User: The target is YhcU from Pontibacillus.

Target sequence: MKVVTASTPEQQSYVRSLLDHFHRSILPSFFSKSYVDDLKTFGVLCQVELDEYTLQEIMEVTAALQTIQHILECLLEDGASPQLAQKFDRNQKIIEGHRIYFPFRFQDFTTTDVEFDLASVKPANHWLI

Starting binder: SESEKRLFYLQIELRALRRLLRKYREDLAALKRELRENPEDAREIRFDIKNAKRLIKIAKRFIRIVKRLIRETKERIRREQ

The predicted pose of the binder on its target:
Amino acid sequence: MKVVTASTPEQQSYVRSLLDHFHRSILPSFFSKSYVDDLKTFGVLCQVELDEYTLQEIMEVTAALQTIQHILECLLEDGASPQLAQKFDRNQKIIEGHRIYFPFRFQDFTTTDVEFDLASVKPANHWLI
Amino acid sequence: SESEKRLFYLQIELRALRRLLRKYREDLAALKRELRENPEDAREIRFDIKNAKRLIKIAKRFIRIVKRLIRETKERIRREQ
Repeated sequence: MKVVTASTPEQQSYVRSLLDHFHRSILPSFFSKSYVDDLKTFGVLCQVELDEYTLQEIMEVTAALQTIQHILECLLEDGASPQLAQKFDRNQKIIEGHRIYFPFRFQDFTTTDVEFDLASVKPANHWLI
Repeated sequence: SESEKRLFYLQIELRALRRLLRKYREDLAALKRELRENPEDAREIRFDIKNAKRLIKIAKRFIRIVKRLIRETKERIRREQ
């Protein structure tokens, strides 16, 4: 263990604000409002046990979420690239490694279809408790 | 005491955050050198620079939180003596 210290409520609150920002601002740039509401109902980017996270886990999650936000901003401004896709996939794995459900691939944000089928992304991570 | 134990762990956390901040600053400096040496890759390097700057800001925010908690804990210990 390299410093297994509890995170503070303020650090946890920062992560919650990032997750909320995704639902209120980032995801609506790519998907309809009703679809984003469905994603939230399905548990996407919803974490309730942040008080169990160590400092290291909070920092890793925060960095990954911030990086995904940056990638999606670049996608909107400048379009896709293989480098953005690689960075997205790496950070998506980090986020889900910390039990935050985020079942997207980069391509889900580049398609012209409005929304993908939620049934096809059924949360296998929910089963793996 | 519980306050003394809390102070000990907060000080460990502060050191870990300072080490992380130093790493991010070193990464940023290396990226800035890479930008000067490889202007044809500027767009990709600037992504990494902006990302490093955002991570530095987050680390600084978390350090401020821990510093405040350390001050409060030290004051609590003083009152308990």

Model: All structures and binding outcomes here are computed predictions, not measurements.

User: What happens with glutamate 13 to glutamine, leucine 17 to phenylalanine and leucine 20 to glutamate, in the binder's first helix?

Model: This mutant is expected to be a far weaker binder. The original residues cover the target's Leu55 and Met59, while the mutant has no reliable placement. A charge beside that greasy patch could be costly, as could the bulky ring.

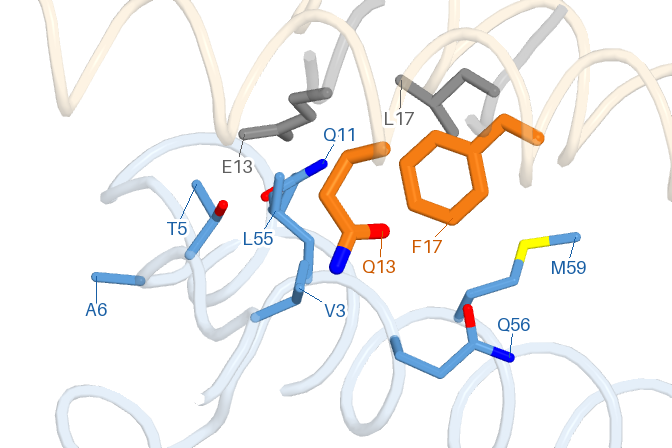
Glutamate 13 to glutamine and leucine 17 to phenylalanine, with old side chains gray, new ones orange and target residues, including Leu55 and Met59, blue. The close-ups each come from a single predicted structure, whose polar contacts are dashed; some don't hold up in repeat predictions, and the text doesn't count them.

User: And arginine 43 to phenylalanine, leucine 55 to tryptophan and isoleucine 65 to arginine, in the second helix?

Model: Again, a far weaker binder is expected. The original residues contact the target's Asp78, Ala63 and Glu10, respectively, but the mutant cannot be placed with confidence. Phenylalanine cannot make arginine's hydrogen bond to the Asp78 backbone, and tryptophan may crowd Ala63.

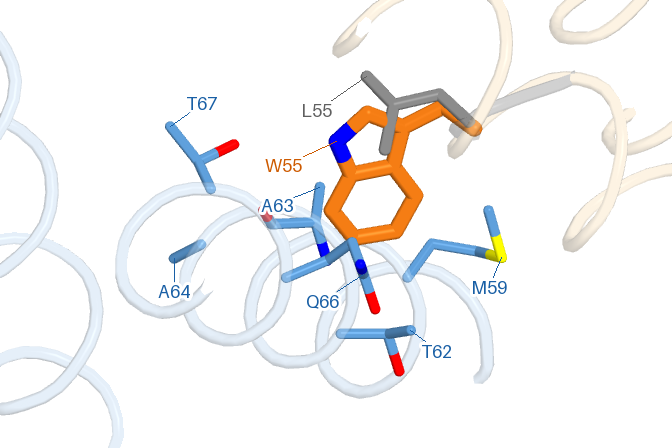
Leucine 55 to tryptophan, overlaid on the parent pose, near target Ala63 and Thr67.

User: What about glutamate 13 to glutamine with leucine 20 to tyrosine?

Model: The pair is expected to make a much stronger binder, and this becomes the parent sequence. Gln13 keeps touching the target's Leu55, adds Thr5, and hydrogen bonds to Gln11 and the Ala6 backbone. Tyr20 rests on the target's Met59 as leucine did, offering a broader surface.

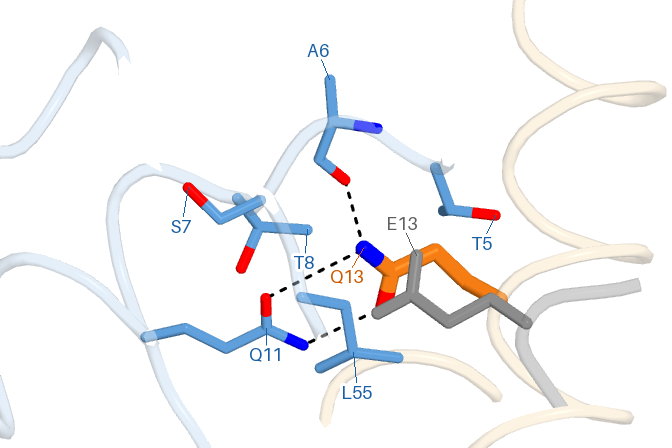
Glutamate 13 to glutamine near target Thr5, Ala6, Gln11 and Leu55.

User: Suppose we revert just glutamine 13 to glutamate?

Model: Expected binding is about the same, so the parent sequence stays. Glu13 loses the bond to the target's Ala6 but keeps the other contacts. This mutant differs from the start only by Tyr20, which points to tyrosine as the source of the previous gain.

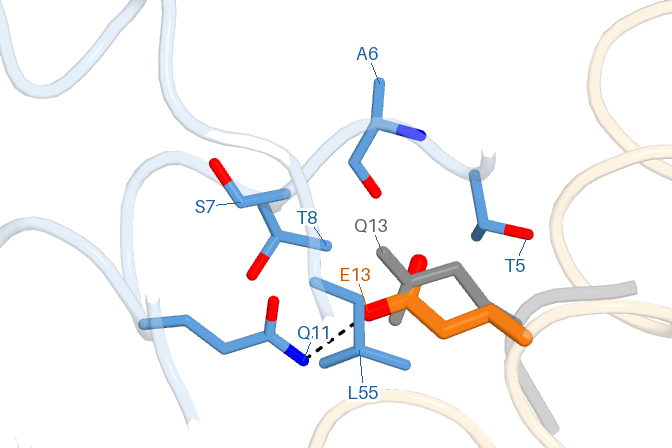
Glutamine 13 to glutamate near target Thr5, Ala6 and Gln11.

User: How about alanine 16 to leucine in the first helix, with phenylalanine 62 to glutamine and leucine 69 to arginine in the second?

Model: That is expected to be a weaker binder. Leu16 reaches the target's Val3 and Arg69 forms a salt bridge with its Glu10. However, Phe62 nestled among the target's Gln11, Tyr14, Ile58 and Met59, where glutamine makes only glancing contact. The lost hydrophobic packing may outweigh the additions.

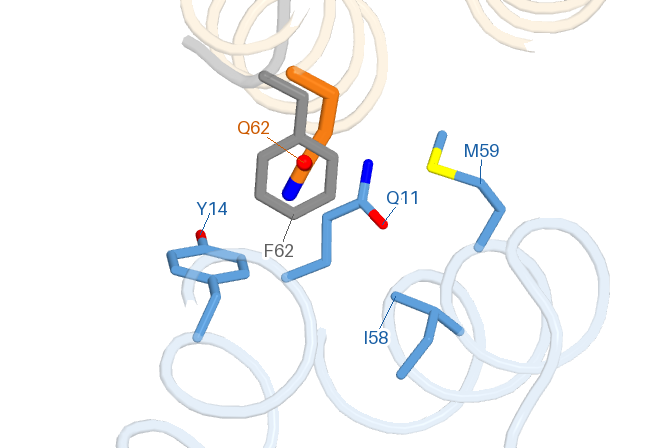
Phenylalanine 62 to glutamine among target Gln11, Tyr14, Ile58 and Met59.

User: And tyrosine 20 to leucine, arginine 54 to serine and phenylalanine 62 to tryptophan?

Model: A weaker binder is expected. Trp62 keeps phenylalanine's neighbors and adds the target's Leu55. Ser54, in the second helix, hydrogen bonds to the target's Gln66 but gives up His70 and a salt bridge with Glu73. Leu20 still touches the target's Met59, but undoes the earlier gain, so tryptophan may not be the culprit.

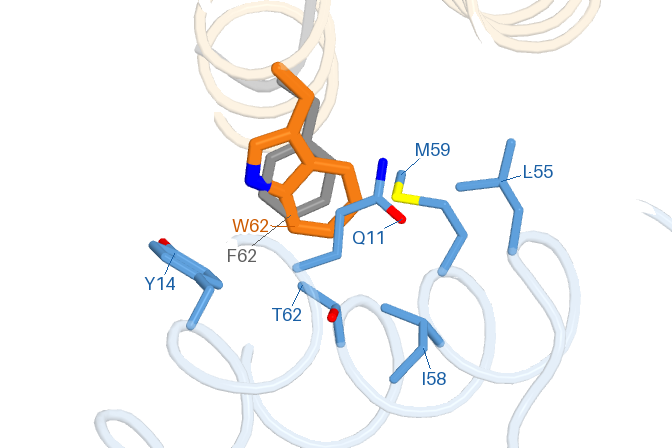
Phenylalanine 62 to tryptophan near target Tyr14, Leu55 and Met59.

User: What does isoleucine 58 to leucine do, in the second helix?

Model: It is expected to give a weaker binder. Leucine keeps isoleucine's packing against the target's Tyr14 and Thr62 and adds Met59, so the contacts don't explain the drop.

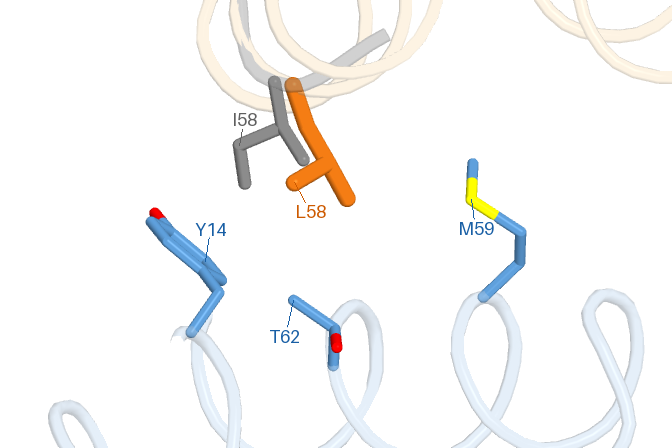
Isoleucine 58 to leucine beside target Tyr14, Met59 and Thr62.

User: And phenylalanine 47 to tyrosine, earlier in that helix?

Model: This mutant is expected to bind far more weakly. Phe47 sits among the target's Thr67, His70, Ile71, Cys74, Leu84 and Lys87, whereas the mutant finds no dependable pose. Only a hydroxyl is added, suggesting a snug pocket that cannot accommodate a polar tip.

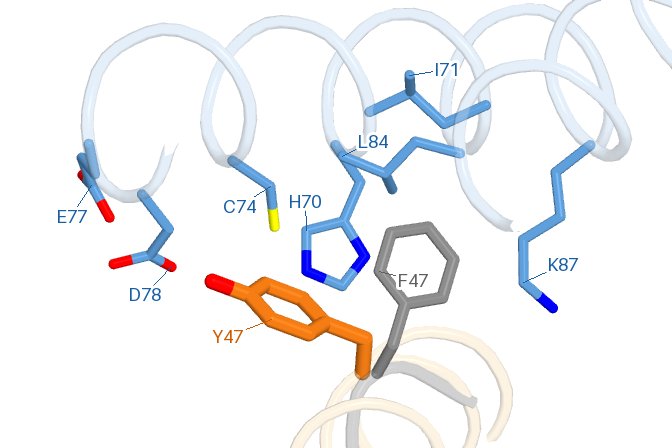
Phenylalanine 47 to tyrosine, overlaid on the parent pose, near target Ile71, Cys74 and Leu84.

User: What about tyrosine 20 to leucine with phenylalanine 62 to histidine?

Model: Expect a much weaker binder, with no trustworthy pose. Both original rings lean on the target's Met59. Histidine is smaller and more polar than phenylalanine and probably suits that surface poorly, though losing Tyr20 likely contributes.

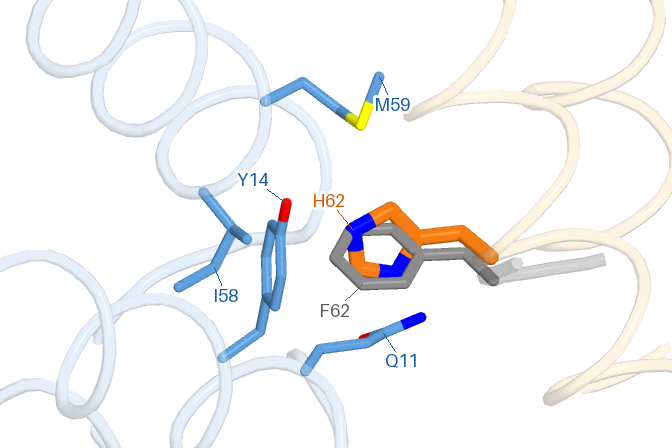
Phenylalanine 62 to histidine near target Tyr14, Ile58 and Met59.

User: How do glutamine 13 to glutamate, isoleucine 58 to leucine and valine 66 to alanine fare together?

Model: They are expected to make a stronger binder, which becomes the parent sequence. The pose shifts: Glu13 hydrogen bonds to the target's Thr5 and Gln56 backbone, Leu58 adds its Met59 and Ala63, and the binder's Arg6 and Tyr9 reach the target's Val4. Tyr20 leaves the target's Met59.

Ala66, in the second helix, grazes the target's Leu55, where valine grazed Gln11. Neither other mutation helped alone, so the smaller residue may permit the shift, but it is never tested separately.

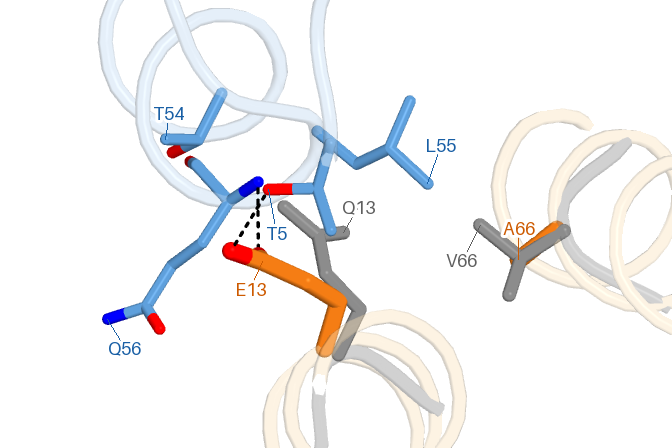
Glutamine 13 to glutamate and valine 66 to alanine near target Thr5, Leu55 and Gln56, with the old binder overlaid on the new pose.

User: What of phenylalanine 47 to isoleucine, arginine 54 to proline and leucine 55 to glutamine?

Model: A far weaker binder is the expectation. Ile47 keeps the target's Leu84 and Lys87 but loses His70, Ile71 and Cys74, apparently underfilling the pocket. Pro54 only brushes the target's His70 and may distort the helix, while Gln55 still meets its Ala63. The binder moves off the target's Val4.

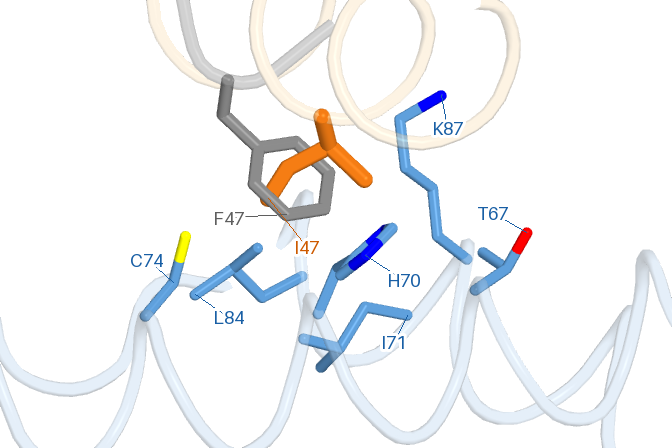
Phenylalanine 47 to isoleucine among target His70, Ile71, Cys74 and Leu84.

User: And arginine 54 to glutamine alone?

Model: This is expected to be a stronger binder, and it is the new parent sequence. Both side chains lie against the target's His70, so the contacts offer no explanation. Arginine's salt bridge with the target's Glu73 is already absent in this pose, so its charge may be dispensable.

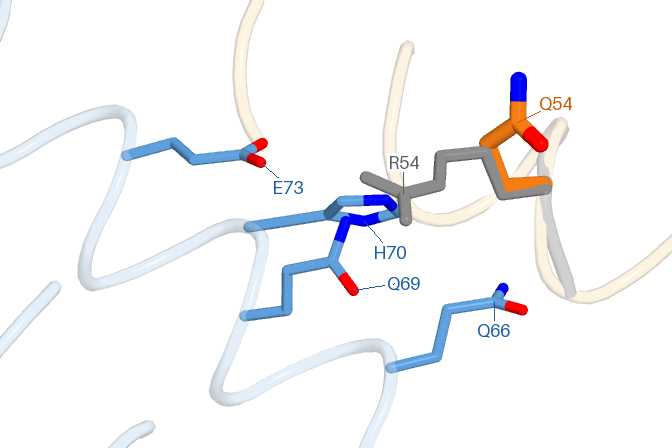
Arginine 54 to glutamine near target His70 and Glu73.

User: What about arginine 61 to tyrosine, in the second helix?

Model: Expected binding is essentially unchanged, and the parent sequence stays. Tyrosine gives up a salt bridge with the target's Glu10 and only skims Glu10 and Tyr14. The binder's Arg43 gains a salt bridge with the target's Asp78, which may compensate.

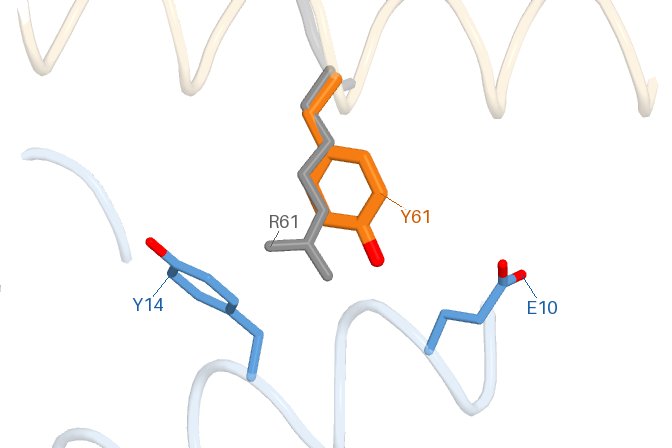
Arginine 61 to tyrosine near target Glu10 and Tyr14.

User: And glutamate 13 to aspartate, asparagine 51 to aspartate and glutamine 54 to leucine?

Model: The mutant is expected to be a weaker binder. Asp13 trades the target's Thr5, Leu55 and Gln56 for a hydrogen bond to Gln11, perhaps being too short. Asp51 retains asparagine's hydrogen bonds to the target's Thr67 and His70, while Leu54 leaves His70. The pose shifts away from the target's Val4.

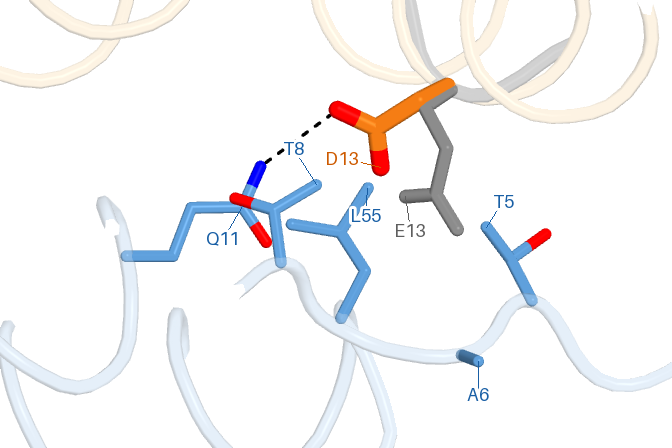
Glutamate 13 to aspartate near target Thr5, Gln11 and Leu55, with the old binder overlaid on the new pose.

User: How about arginine 6 to glutamate with phenylalanine 62 to proline?

Model: Binding is expected to be far weaker, and no convincing pose emerges. Glutamate cannot donate the hydrogen bond arginine makes to the target's Val4 backbone. Proline removes the ring from the target's Gln11, Ile58, Met59 and Thr62, and may kink the helix.

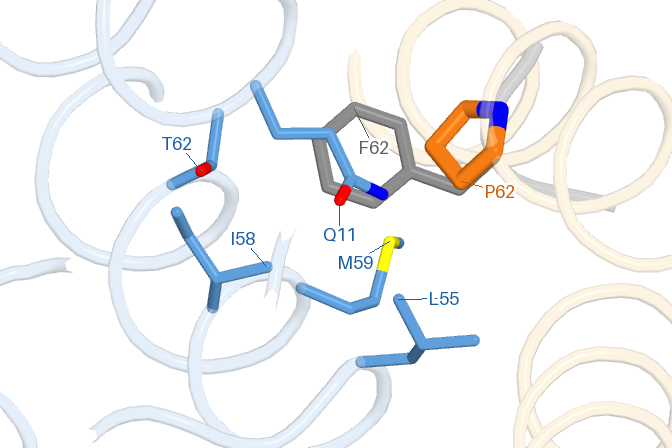
Phenylalanine 62 to proline, overlaid on the parent pose, near target Ile58, Met59 and Thr62.

User: And glutamate 13 to histidine?

Model: That is expected to be a much weaker binder. Histidine hydrogen bonds to the target's Gln11 and Ala6 backbone instead of Thr5 and Gln56, and the binder shifts off the target's Val4. Glutamate's reach and hydrogen bonds probably help hold the parent pose.

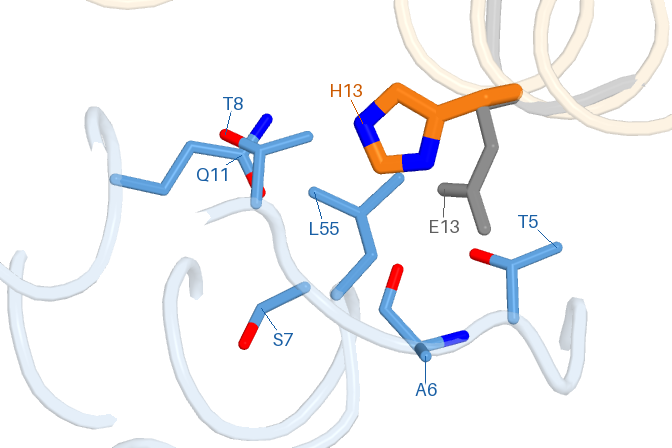
Glutamate 13 to histidine near target Thr5, Ala6 and Gln11, with the old binder overlaid on the new pose.

User: Which design is best overall?

Model: The one carrying leucine 20 to tyrosine, arginine 54 to glutamine, isoleucine 58 to leucine and valine 66 to alanine. It is expected to be a far stronger binder than the start.

Final sequence: SESEKRLFYLQIELRALRRYLRKYREDLAALKRELRENPEDAREIRFDIKNAKQLIKLAKRFIRIAKRLIRETKERIRREQ

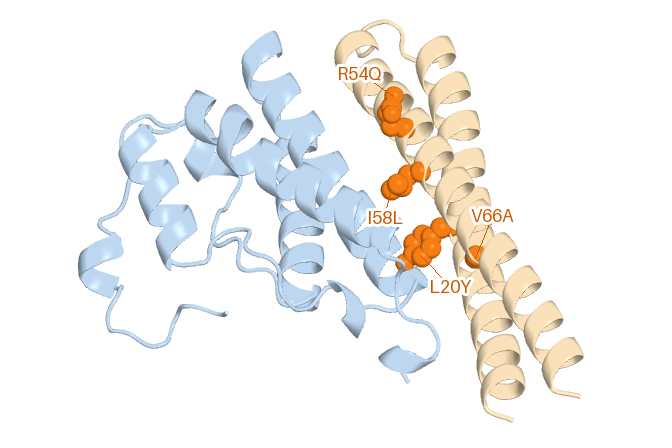
The final complex, with the target pale blue, the binder pale orange and side chains that differ from the start as orange spheres.

User: What does this target want from a binder?

Model: The predictions favor phenylalanine at binder position 47, against the target's His70, Ile71, Cys74 and Leu84, and at 62, against its Ile58 and Met59, although 62 only changes alongside other positions. They also favor Tyr20, which ends up hydrogen bonded to the target's Glu60, and Gln54 against its His70. Leu58 helps only in the combination with Glu13 and Ala66.

In the final pose, the binder's Glu13 bonds to the target's Thr5 and Gln56, while Arg6 holds the target's Val4. The salt bridge from the binder's Arg61 appears optional.

The predictions disfavor tyrosine at 47 and histidine at 13. Less certainly, since these come with other mutations, they argue against isoleucine at 47, aspartate at 13, polar residues at 62 and proline within the second helix.